# Refining a nanobody against a Cotesia lipocalin-family protein

The target was a lipocalin/cytosolic fatty-acid binding domain-containing protein from Cotesia, or possibly one domain of it: MAEAVDCQKPQVELLDLDRYAGTWYTYERSCSDCMNLTKCSRASWSKPDQNGNSTVIISEFSEISFSLSEVTSKAYIEDNKIINKIYVPAVGTVQLEFWILATDYDTYSIVYSCKVDRDKPVIEGVIYTRTRQIDLNMTAIAQNVYNFQKIEMPAMIKVEQENCF

The starting nanobody, numbered sequentially along its chain, was: QVQLVETGGGSVQAGDSLTLSCAASERIFSSYDMGWYRQVPGKEREPVAALKWDDGRTNYADSVEGRFTISRDNAKNTMYLRMSSLKPEDTAVYYCAAFRIYGDFVRFNYWGQGTQVTVSS

Predicted structure:
């Protein structure tokens, strides 16, 4: 691993937000502080407006609260990076920055985020699919995508997508 | 930085009632989903009761429904679990939890240290 005071910037193509629109289900996600306490995670992207902004509705079922959580956010592209702004009560607006390392728009999307925390890069990742159930080894596909970028894929946990509403 | 502290545990007889309290170090209960879990040594922590931050909806595990009531007092930064008709099988360490989950990247989870409840037959 290179000594990185900064995060690696991946080599990615410009994302077509019009084609990216629709629903993405979380297949796996990294977890730096998680317990496996949510299921049925998904993100629904609007087509971009005339200013290039998409509305992203993020939802999942919490096994702590036994209820559906849903939040509306805004996303746009800046410097080939997705900027996603989410208002979190009592915290304020949280800005997430991530790249789509690879997507075929119709099946999967491999997502990478990296932030420097206490002089160390912290990598987060998510694997999305267009359907809740998929007959592909998405973990292996994502590993190949990360390997091509020469970025170490973070440890992932499987997100439960059965018996969802 | 956020700390949750449970109180109110103890030893009681079957059929008794207890009320557990969970105090937060910061004002979070009006903006975090919250709940109670319990754990018997050697077993996984299991959900008991939950309360949704925005509309106050409650949910209960089947084993406690009708006997336990979760509530909150946002002015006091405190959540409660009133347990009635206690059974020996309710013996466990009880944890309060608060969490905020907004998609795959924005996740905040806070847990208390636990308080022991022992129910004798």
């Amino acid at each position: 691993m290179a000594e990185a005071v900064d995060c690696q910037k991946p080599q990615v193509e410009l994302l077509d937000l019009d084609r990216y629109a629709g629903t993405w289900y979380t297949y796996e996600r990294s977890c730096s502080d998680c317990m496996n306490l949510t299921k049925c995670s998904r993100a629904s992207w609007s087509k971009p407006d005339q200013n290039g902004n998409s509305t992203v509705i993020i939802s999942e079922f919490s096994e702590i609260s036994f209820s559906l959580s849903e939040v509306t956010s805004k996303a746009y592209i800046e410097d080939n990076k997705i900027i996603n702004k989410i208002y979190v009560p009592a915290v304020g607006t949280v800005q997430l920055e991530f790249w789509i390392l690879a997507t075929d728009y119709d099946t999967y999307s491999i997502v990478y985020s990296c932030k420097v925390d206490r002089d160390k890069p912290v990598i987060e990742g998510v694997i999305y699919t267009r359907t809740r159930q998929i007959d592909l080894n998405m973990t292996a596909i994502a590993q190949n995508v990360y390997n091509f970028q020469k970025i170490e894929m973070p440890a992932m946990i499987k997100v439960e997508q059965e018996n969802c509403f | 930085q956020v700390q949750l502290v449970e109180t109110g545990g103890g030893s009681v007889q079957a059929g008794d009632s207890l009320t557990l309290s969970c105090a937060a170090s910061e004002r979070i209960f009006s903006s975090y989903d919250m709940g109670w879990y319990r754990q018997v040594p050697g077993k996984e922590r299991e959900p008991v009761a939950a309360l949704k931050w925005d509309d106050g909806r409650t949910n209960y595990a089947d084993s406690v429904e009708g006997r336990f009531t979760i509530s909150r007092d946002n002015a006091k930064n405190t959540m409660y679990l009133r347990m009635s008709s206690l059974k020996p099988e309710d013996t466990a360490v009880y944890y309060c939890a608060a969490f905020r989950i907004y998609g795959d990247f924005v996740r905040f989870n806070y847990w208390g240290q636990g308080t022991q409840v022992t129910v004798s037959s």

All structures and binding changes here came from computer modelling of the interface, and none was measured.

Design 1. Two changes were made in the binder's CDR3 loop: tyrosine 102 to arginine and arginine 107 to lysine. The starting nanobody, the first reference, had no reliably placed complex, so its contacts were unknown. The effect on predicted binding was neutral. The variant's position on the target was also uncertain, and neither change was kept.

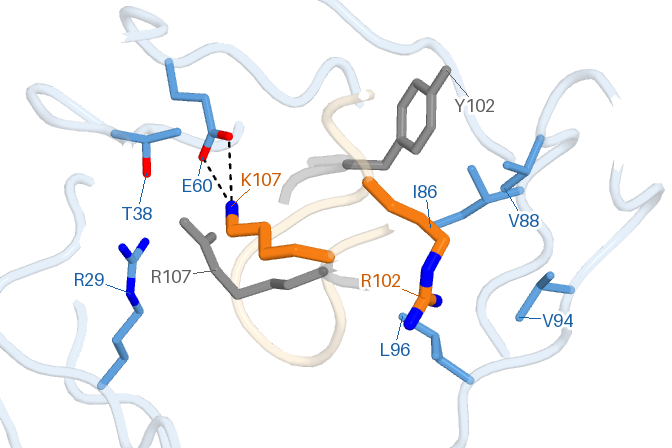
Tyrosine 102 to arginine and arginine 107 to lysine, with old side chains gray, new ones orange and target residues, including Arg29, Glu60 and Val88, blue. Dashes in these pictures mark polar contacts in a single prediction; the text goes by what most predictions agree on, which may be fewer bonds.

Design 2. Next came lysine 52 to serine in CDR2, again without known contacts. Grafting it onto the reference left the modelled grip about the same. Trading a long, charged side chain for a small polar one produced no convincing complex, and the reference stood.

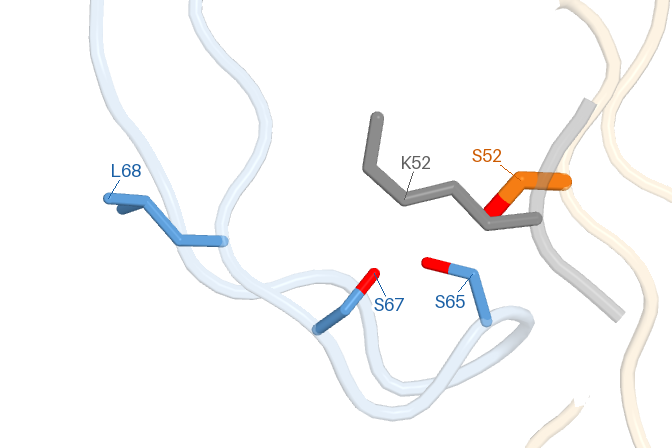
Lysine 52 to serine, with target Ser65, Ser67 and Leu68.

Design 3. Aspartate 104 to glutamate lengthened an acidic side chain in CDR3, while arginine 107 to glutamine removed a positive charge. Under these changes, predicted binding was worse. With no dependable structure before or after, the cause remained unclear.

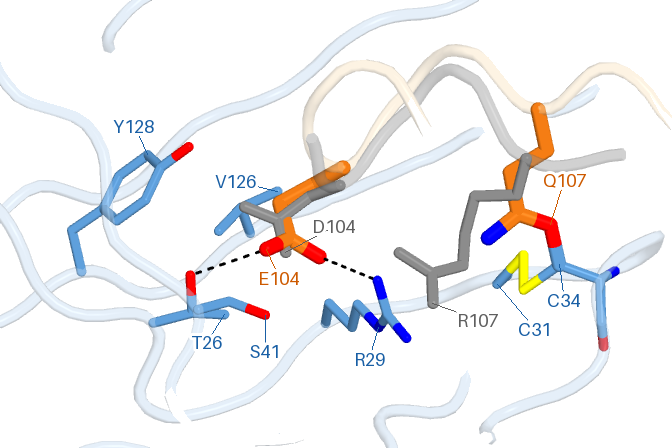
Aspartate 104 to glutamate and arginine 107 to glutamine, with target Thr26, Arg29 and Tyr128.

Design 4. Isoleucine 101 to histidine put a polar ring into CDR3, at another position with unknown partners. The effect on computed binding was positive, and this design became the reference. The nanobody now had a defined position, with its His101 against target Leu37. Histidine may have favored a loop shape that docked more readily, though that contact alone did not explain the gain.

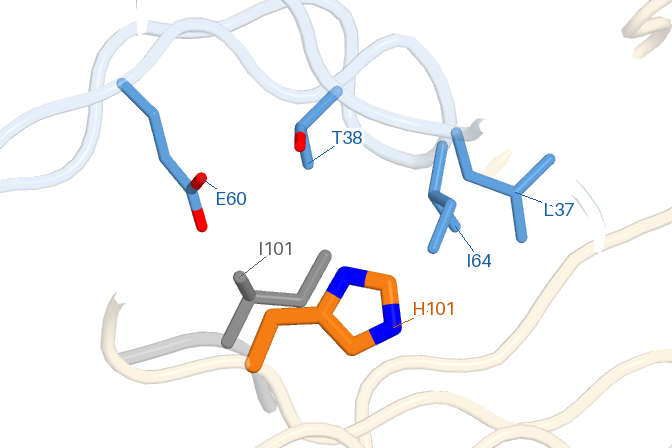
Isoleucine 101 to histidine, with target Leu37, Thr38, Glu60 and Ile64.

Design 5. Arginine 107 to lysine was tried alone. The arginine had formed a salt bridge with target Glu60 and a hydrogen bond with Thr38, while resting against the target's similarly charged Arg29. The change loosened the predicted grip. Lysine lost those favorable contacts yet stayed near Arg29. Positive charge alone was apparently insufficient, perhaps because arginine's broad tip can donate hydrogen bonds to several partners at a longer reach.

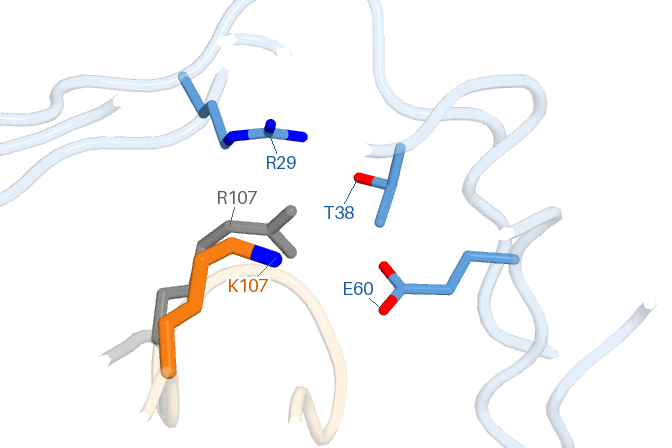
Arginine 107 to lysine, with target Arg29, Thr38 and Glu60.

Design 6. Lysine 52 to serine returned, now replacing a lysine that lay against target Ser65. Under this change, modelled binding was essentially unaffected, and the reference stayed. The serine only grazed Ser65, while binder Asp104 added packing against target Tyr128. The lysine's contact probably contributed little.

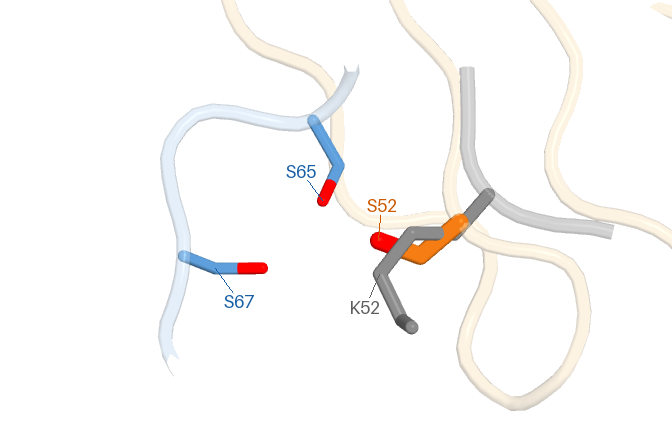
Lysine 52 to serine, with target Ser65 and Ser67.

Design 7. Lysine 52 to serine was combined with aspartate 104 to proline and asparagine 109 to isoleucine. The lysine had touched target Ser65, and the asparagine target Cys34. The aspartate had made a salt bridge to target Arg29, hydrogen bonds to Thr26 and Tyr128, and contact with Val126. The combined effect on predicted binding was negative, and the nanobody could no longer be placed reliably. This reference may have depended on the aspartate's polar bonds, which proline cannot make, but that change was not isolated.

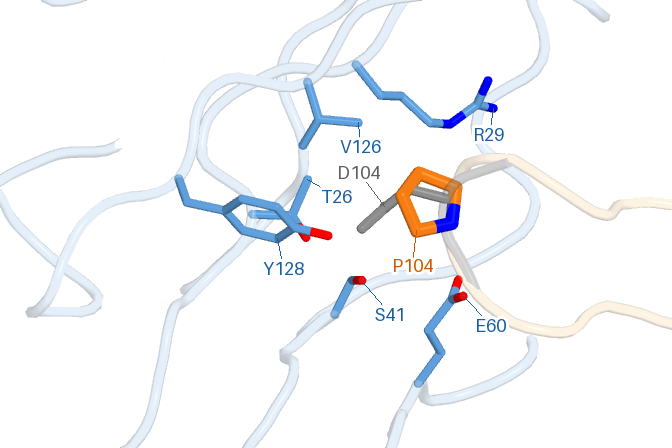
Aspartate 104 to proline, with target Thr26, Arg29, Val126 and Tyr128.

Design 8. Tyrosine 102 to leucine accompanied arginine 107 to alanine. The tyrosine had rested on target Val71, Val88 and Pro89, and the arginine had bonded to target Thr38 and Glu60. Adding the pair to the reference weakened its computed hold. No trustworthy arrangement remained, plausibly because an aromatic surface and a polar anchor were removed together.

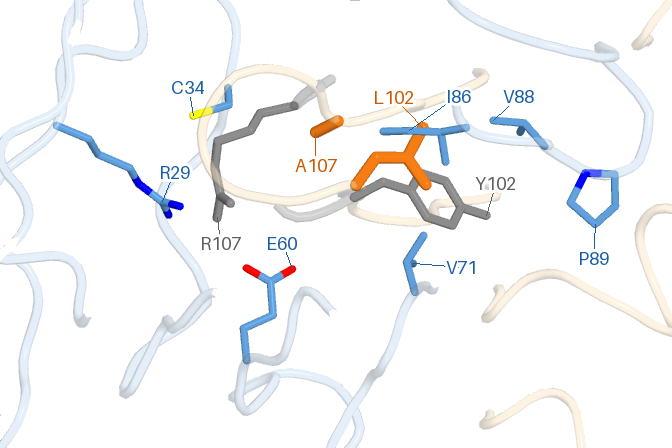
Tyrosine 102 to leucine and arginine 107 to alanine, with target Arg29, Glu60, Val71 and Val88.

Design 9. Arginine 27 to asparagine in CDR1 was paired with arginine 100 to tyrosine in CDR3. The first arginine had no consistent target partner, and the second only brushed target Pro89. Predicted binding was better, making this the reference. Binder Asn27 made no lasting contact, but Tyr100 settled on target Val88 and Pro89, which binder Tyr102 gave up. Binder Tyr32 also met Pro89 and hydrogen-bonded to its backbone, and Lys52 reached target Ser67. An aromatic ring probably suited this nonpolar patch better than a charge, although neither change was tested alone.

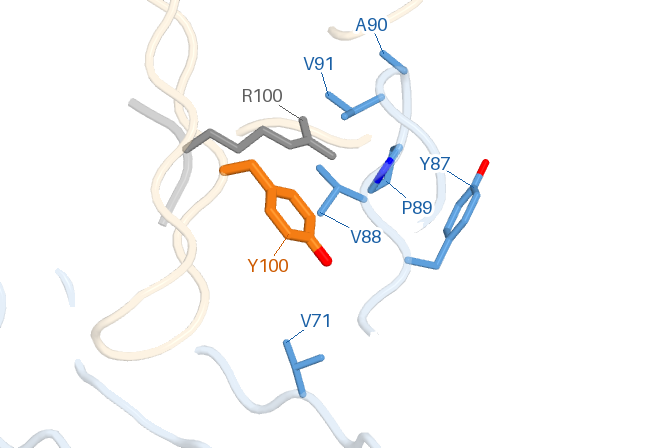
Arginine 100 to tyrosine, with target Val88, Pro89, Ala90 and Val91.

Design 10. Tyrosine 32 to histidine altered the CDR1 residue bonded to target Pro89, and valine 106 to tyrosine enlarged a CDR3 residue touching target Leu96. Their effect on modelled binding was negative. Binder His32 had no steady partner. Tyr106 touched target Leu96 and Lys115 and made a backbone hydrogen bond to Glu124, but binder Phe105 lost Leu96, and Tyr102 traded target Ile58 and Ser73 for Val88. The lost CDR1 bond, a CDR3 shifted by the larger ring, or both could have been responsible.

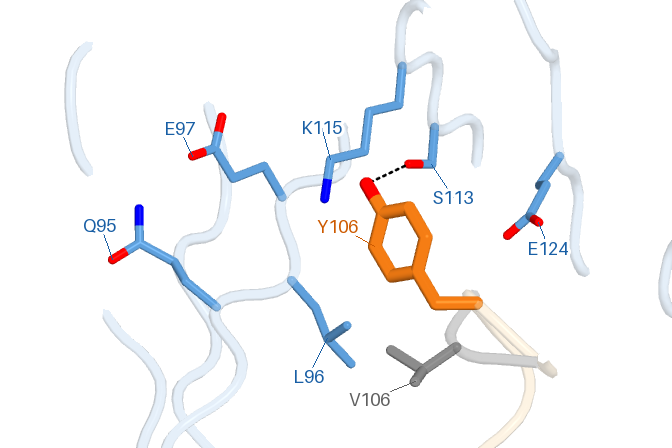
Valine 106 to tyrosine, with the old binder laid onto the new pose and target Leu96, Lys115 and Glu124 shown.

Design 11. Tyrosine 102 to valine and phenylalanine 108 to isoleucine replaced two CDR3 rings. The tyrosine had touched target Ile58, Val71 and Ile86 and hydrogen-bonded to Ser73, while the phenylalanine had covered target Val88, Val91 and Val94. Grafting these changes onto the reference loosened its predicted grip. Val102 retained only target Val71 and Ile86, and Ile108 scarcely reached target Val88 and Val91. The smaller, branched side chains seemed unable to cover as much of this hydrophobic surface.

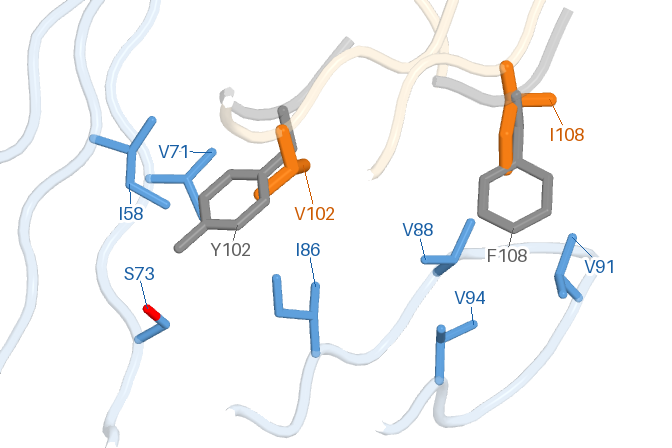
Tyrosine 102 to valine and phenylalanine 108 to isoleucine, with target Val71, Ile86, Val88 and Val91.

Design 12. Histidine 101 to isoleucine joined aspartate 104 to proline and asparagine 109 to isoleucine. By now the histidine only skimmed target Thr38, Glu60 and Ile64, and the asparagine had no stable contact. The aspartate still bonded to target Thr26, Arg29 and Tyr128. Under these changes, computed binding was better, and all three entered the reference. Ile101 met target Leu37, Pro104 lay against target Arg29 and Val126, and Ile109 touched target Asp33. Binder Gly103 gained a backbone hydrogen bond to target Glu60, and Arg107 a salt bridge to Asp33, though binder Tyr102 exchanged target Ile58, Ser73 and Ile86 for Glu70. The contrast with design 7 suggested that context mattered: a rigid proline may have suited the loop only with different neighbors, such as Tyr100 or Ile101.

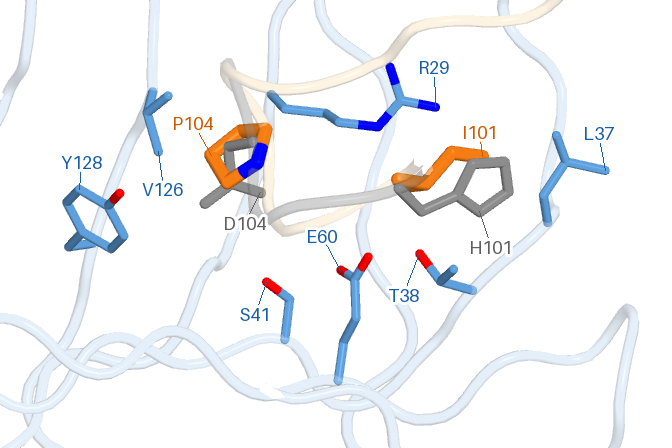
Aspartate 104 to proline and histidine 101 to isoleucine, with target Arg29, Leu37, Glu60 and Val126.

Design 13. Isoleucine 101 to valine shortened the residue on target Leu37, while tyrosine 102 to arginine replaced the ring along target Ser69, Glu70 and Val71. The effect on predicted binding was neutral, so neither was kept. Val101 touched target Thr38 instead. Arg102 preserved the tyrosine's contacts and hydrogen-bonded to the Glu70 backbone, while binder Arg107 bonded to the backbone of target Met35. Arginine's long stem may have stood in for the ring, but the extra bonds brought no net gain.

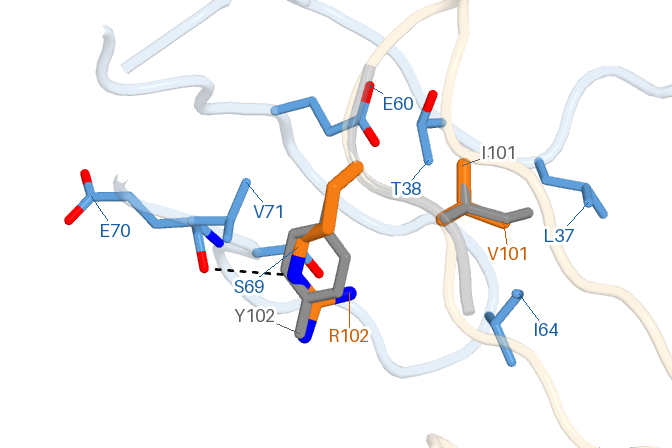
Tyrosine 102 to arginine and isoleucine 101 to valine, with target Leu37, Thr38, Glu70 and Val71.

Design 14. Lysine 52 to serine came with tyrosine 102 to phenylalanine. The lysine had contacted target Ser65 and Ser67, and the tyrosine still lay along target Ser69, Glu70 and Val71. Together the changes improved the modelled grip and were carried forward. Ser52 made only faint contact, while Phe102 kept the tyrosine's partners and added target Ile58. In CDR1, Glu26 reached target Ala90, and the binder's own Asp33 touched target Ile64 and hydrogen-bonded to Ser62. Losing the hydroxyl may have seated the ring better among nonpolar residues. Serine had been neutral alone, but a contribution here could not be excluded.

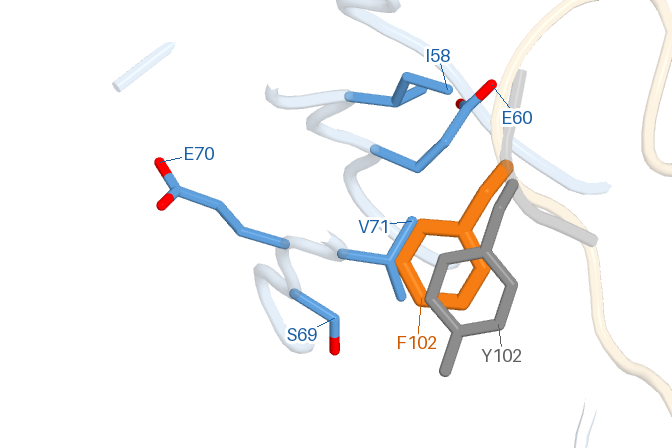
Tyrosine 102 to phenylalanine, with target Ile58, Ser69, Glu70 and Val71.

Design 15. Phenylalanine 102 to leucine replaced the ring on target Ile58 and Ser69 through Val71, and valine 106 to glycine removed a side chain on target Ile86. Under this pair, predicted binding was far worse. Leu102 touched only Ile86, and Gly106 hardly met target Arg29. Despite new contacts at binder positions 104, 105 and 107, Phe99 and Ile101 lost target Leu37, and Trp53 lost its hydrogen bond to target Ser69. Reduced bulk and glycine's flexibility probably let the loop rearrange.

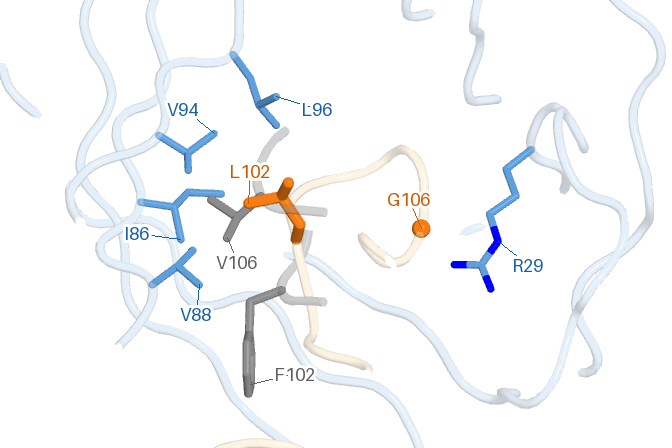
Phenylalanine 102 to leucine and valine 106 to glycine, with the old binder laid onto the new pose and target Arg29 and Ile86 shown.

Design 16. Tyrosine 32 to histidine was paired with phenylalanine 99 to valine. The tyrosine had held target Pro89 through packing and a backbone hydrogen bond, while the CDR3 phenylalanine had spanned target Leu37 and Ile64. The effect on computed binding was strongly negative. Both replacements kept those neighbors, but the bond to Pro89 disappeared, as did the links from binder Glu26 to target Ala90 and binder Trp53 to target Ser69. As in design 10, histidine may have been too short to replace tyrosine's hydroxyl, though the smaller Val99 could also have contributed.

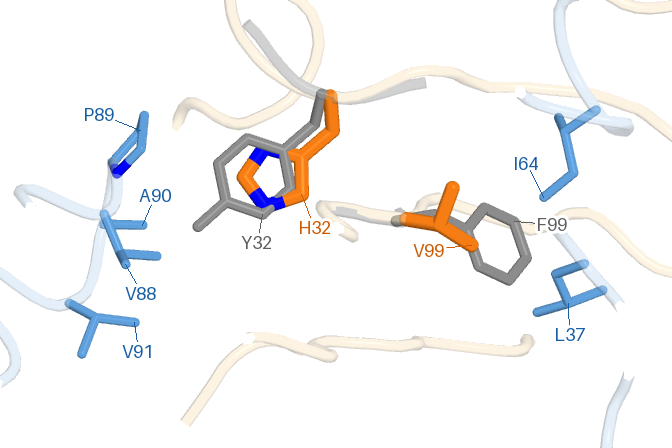
Tyrosine 32 to histidine and phenylalanine 99 to valine, with target Leu37, Ile64, Pro89 and Ala90.

Design 14 was the best overall, with a confidently modelled interface and far better predicted binding than the start. It carried arginine 27 to asparagine, lysine 52 to serine, arginine 100 to tyrosine, tyrosine 102 to phenylalanine, aspartate 104 to proline and asparagine 109 to isoleucine.

Its sequence was: QVQLVETGGGSVQAGDSLTLSCAASENIFSSYDMGWYRQVPGKEREPVAALSWDDGRTNYADSVEGRFTISRDNAKNTMYLRMSSLKPEDTAVYYCAAFYIFGPFVRFIYWGQGTQVTVSS

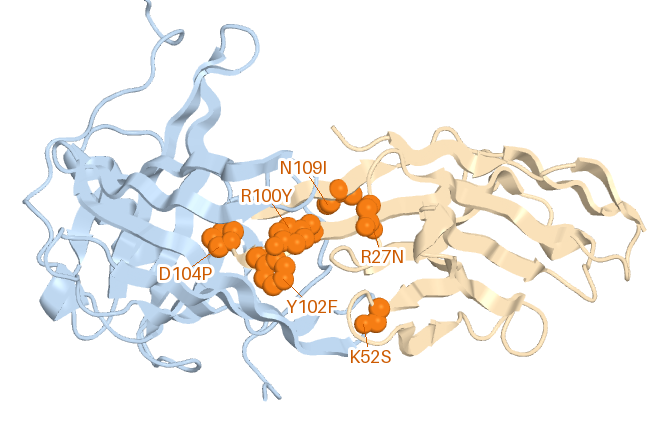
The whole final complex, with the target pale blue, the binder pale orange and side chains that differ from the start as orange spheres.

Against this target, the predictions favored a CDR3 rich in large hydrophobic side chains. Binder Phe99 and Ile101 covered target Leu37, Tyr100 and Phe108 the patch around target Val88, and Phe102 target Ile58 and Val71. Binder Phe105, never varied, lay across target strand residues including Leu96, Phe98 and Val126. Pro104 and Ile109 were favored only in a suitable background, and position 52 did not need a long side chain.

The predictions also favored polar anchors: binder Tyr32 on the backbone of target Pro89, binder Asp33 on target Ser62 and Ser65, the Gly103 backbone on target Glu60, and Arg107 on a target acid. They argued against lysine at binder position 107 and, from combined changes only, against histidine at 32, glycine or tyrosine at 106, and smaller aliphatic residues in place of the rings at 99, 102 and 108.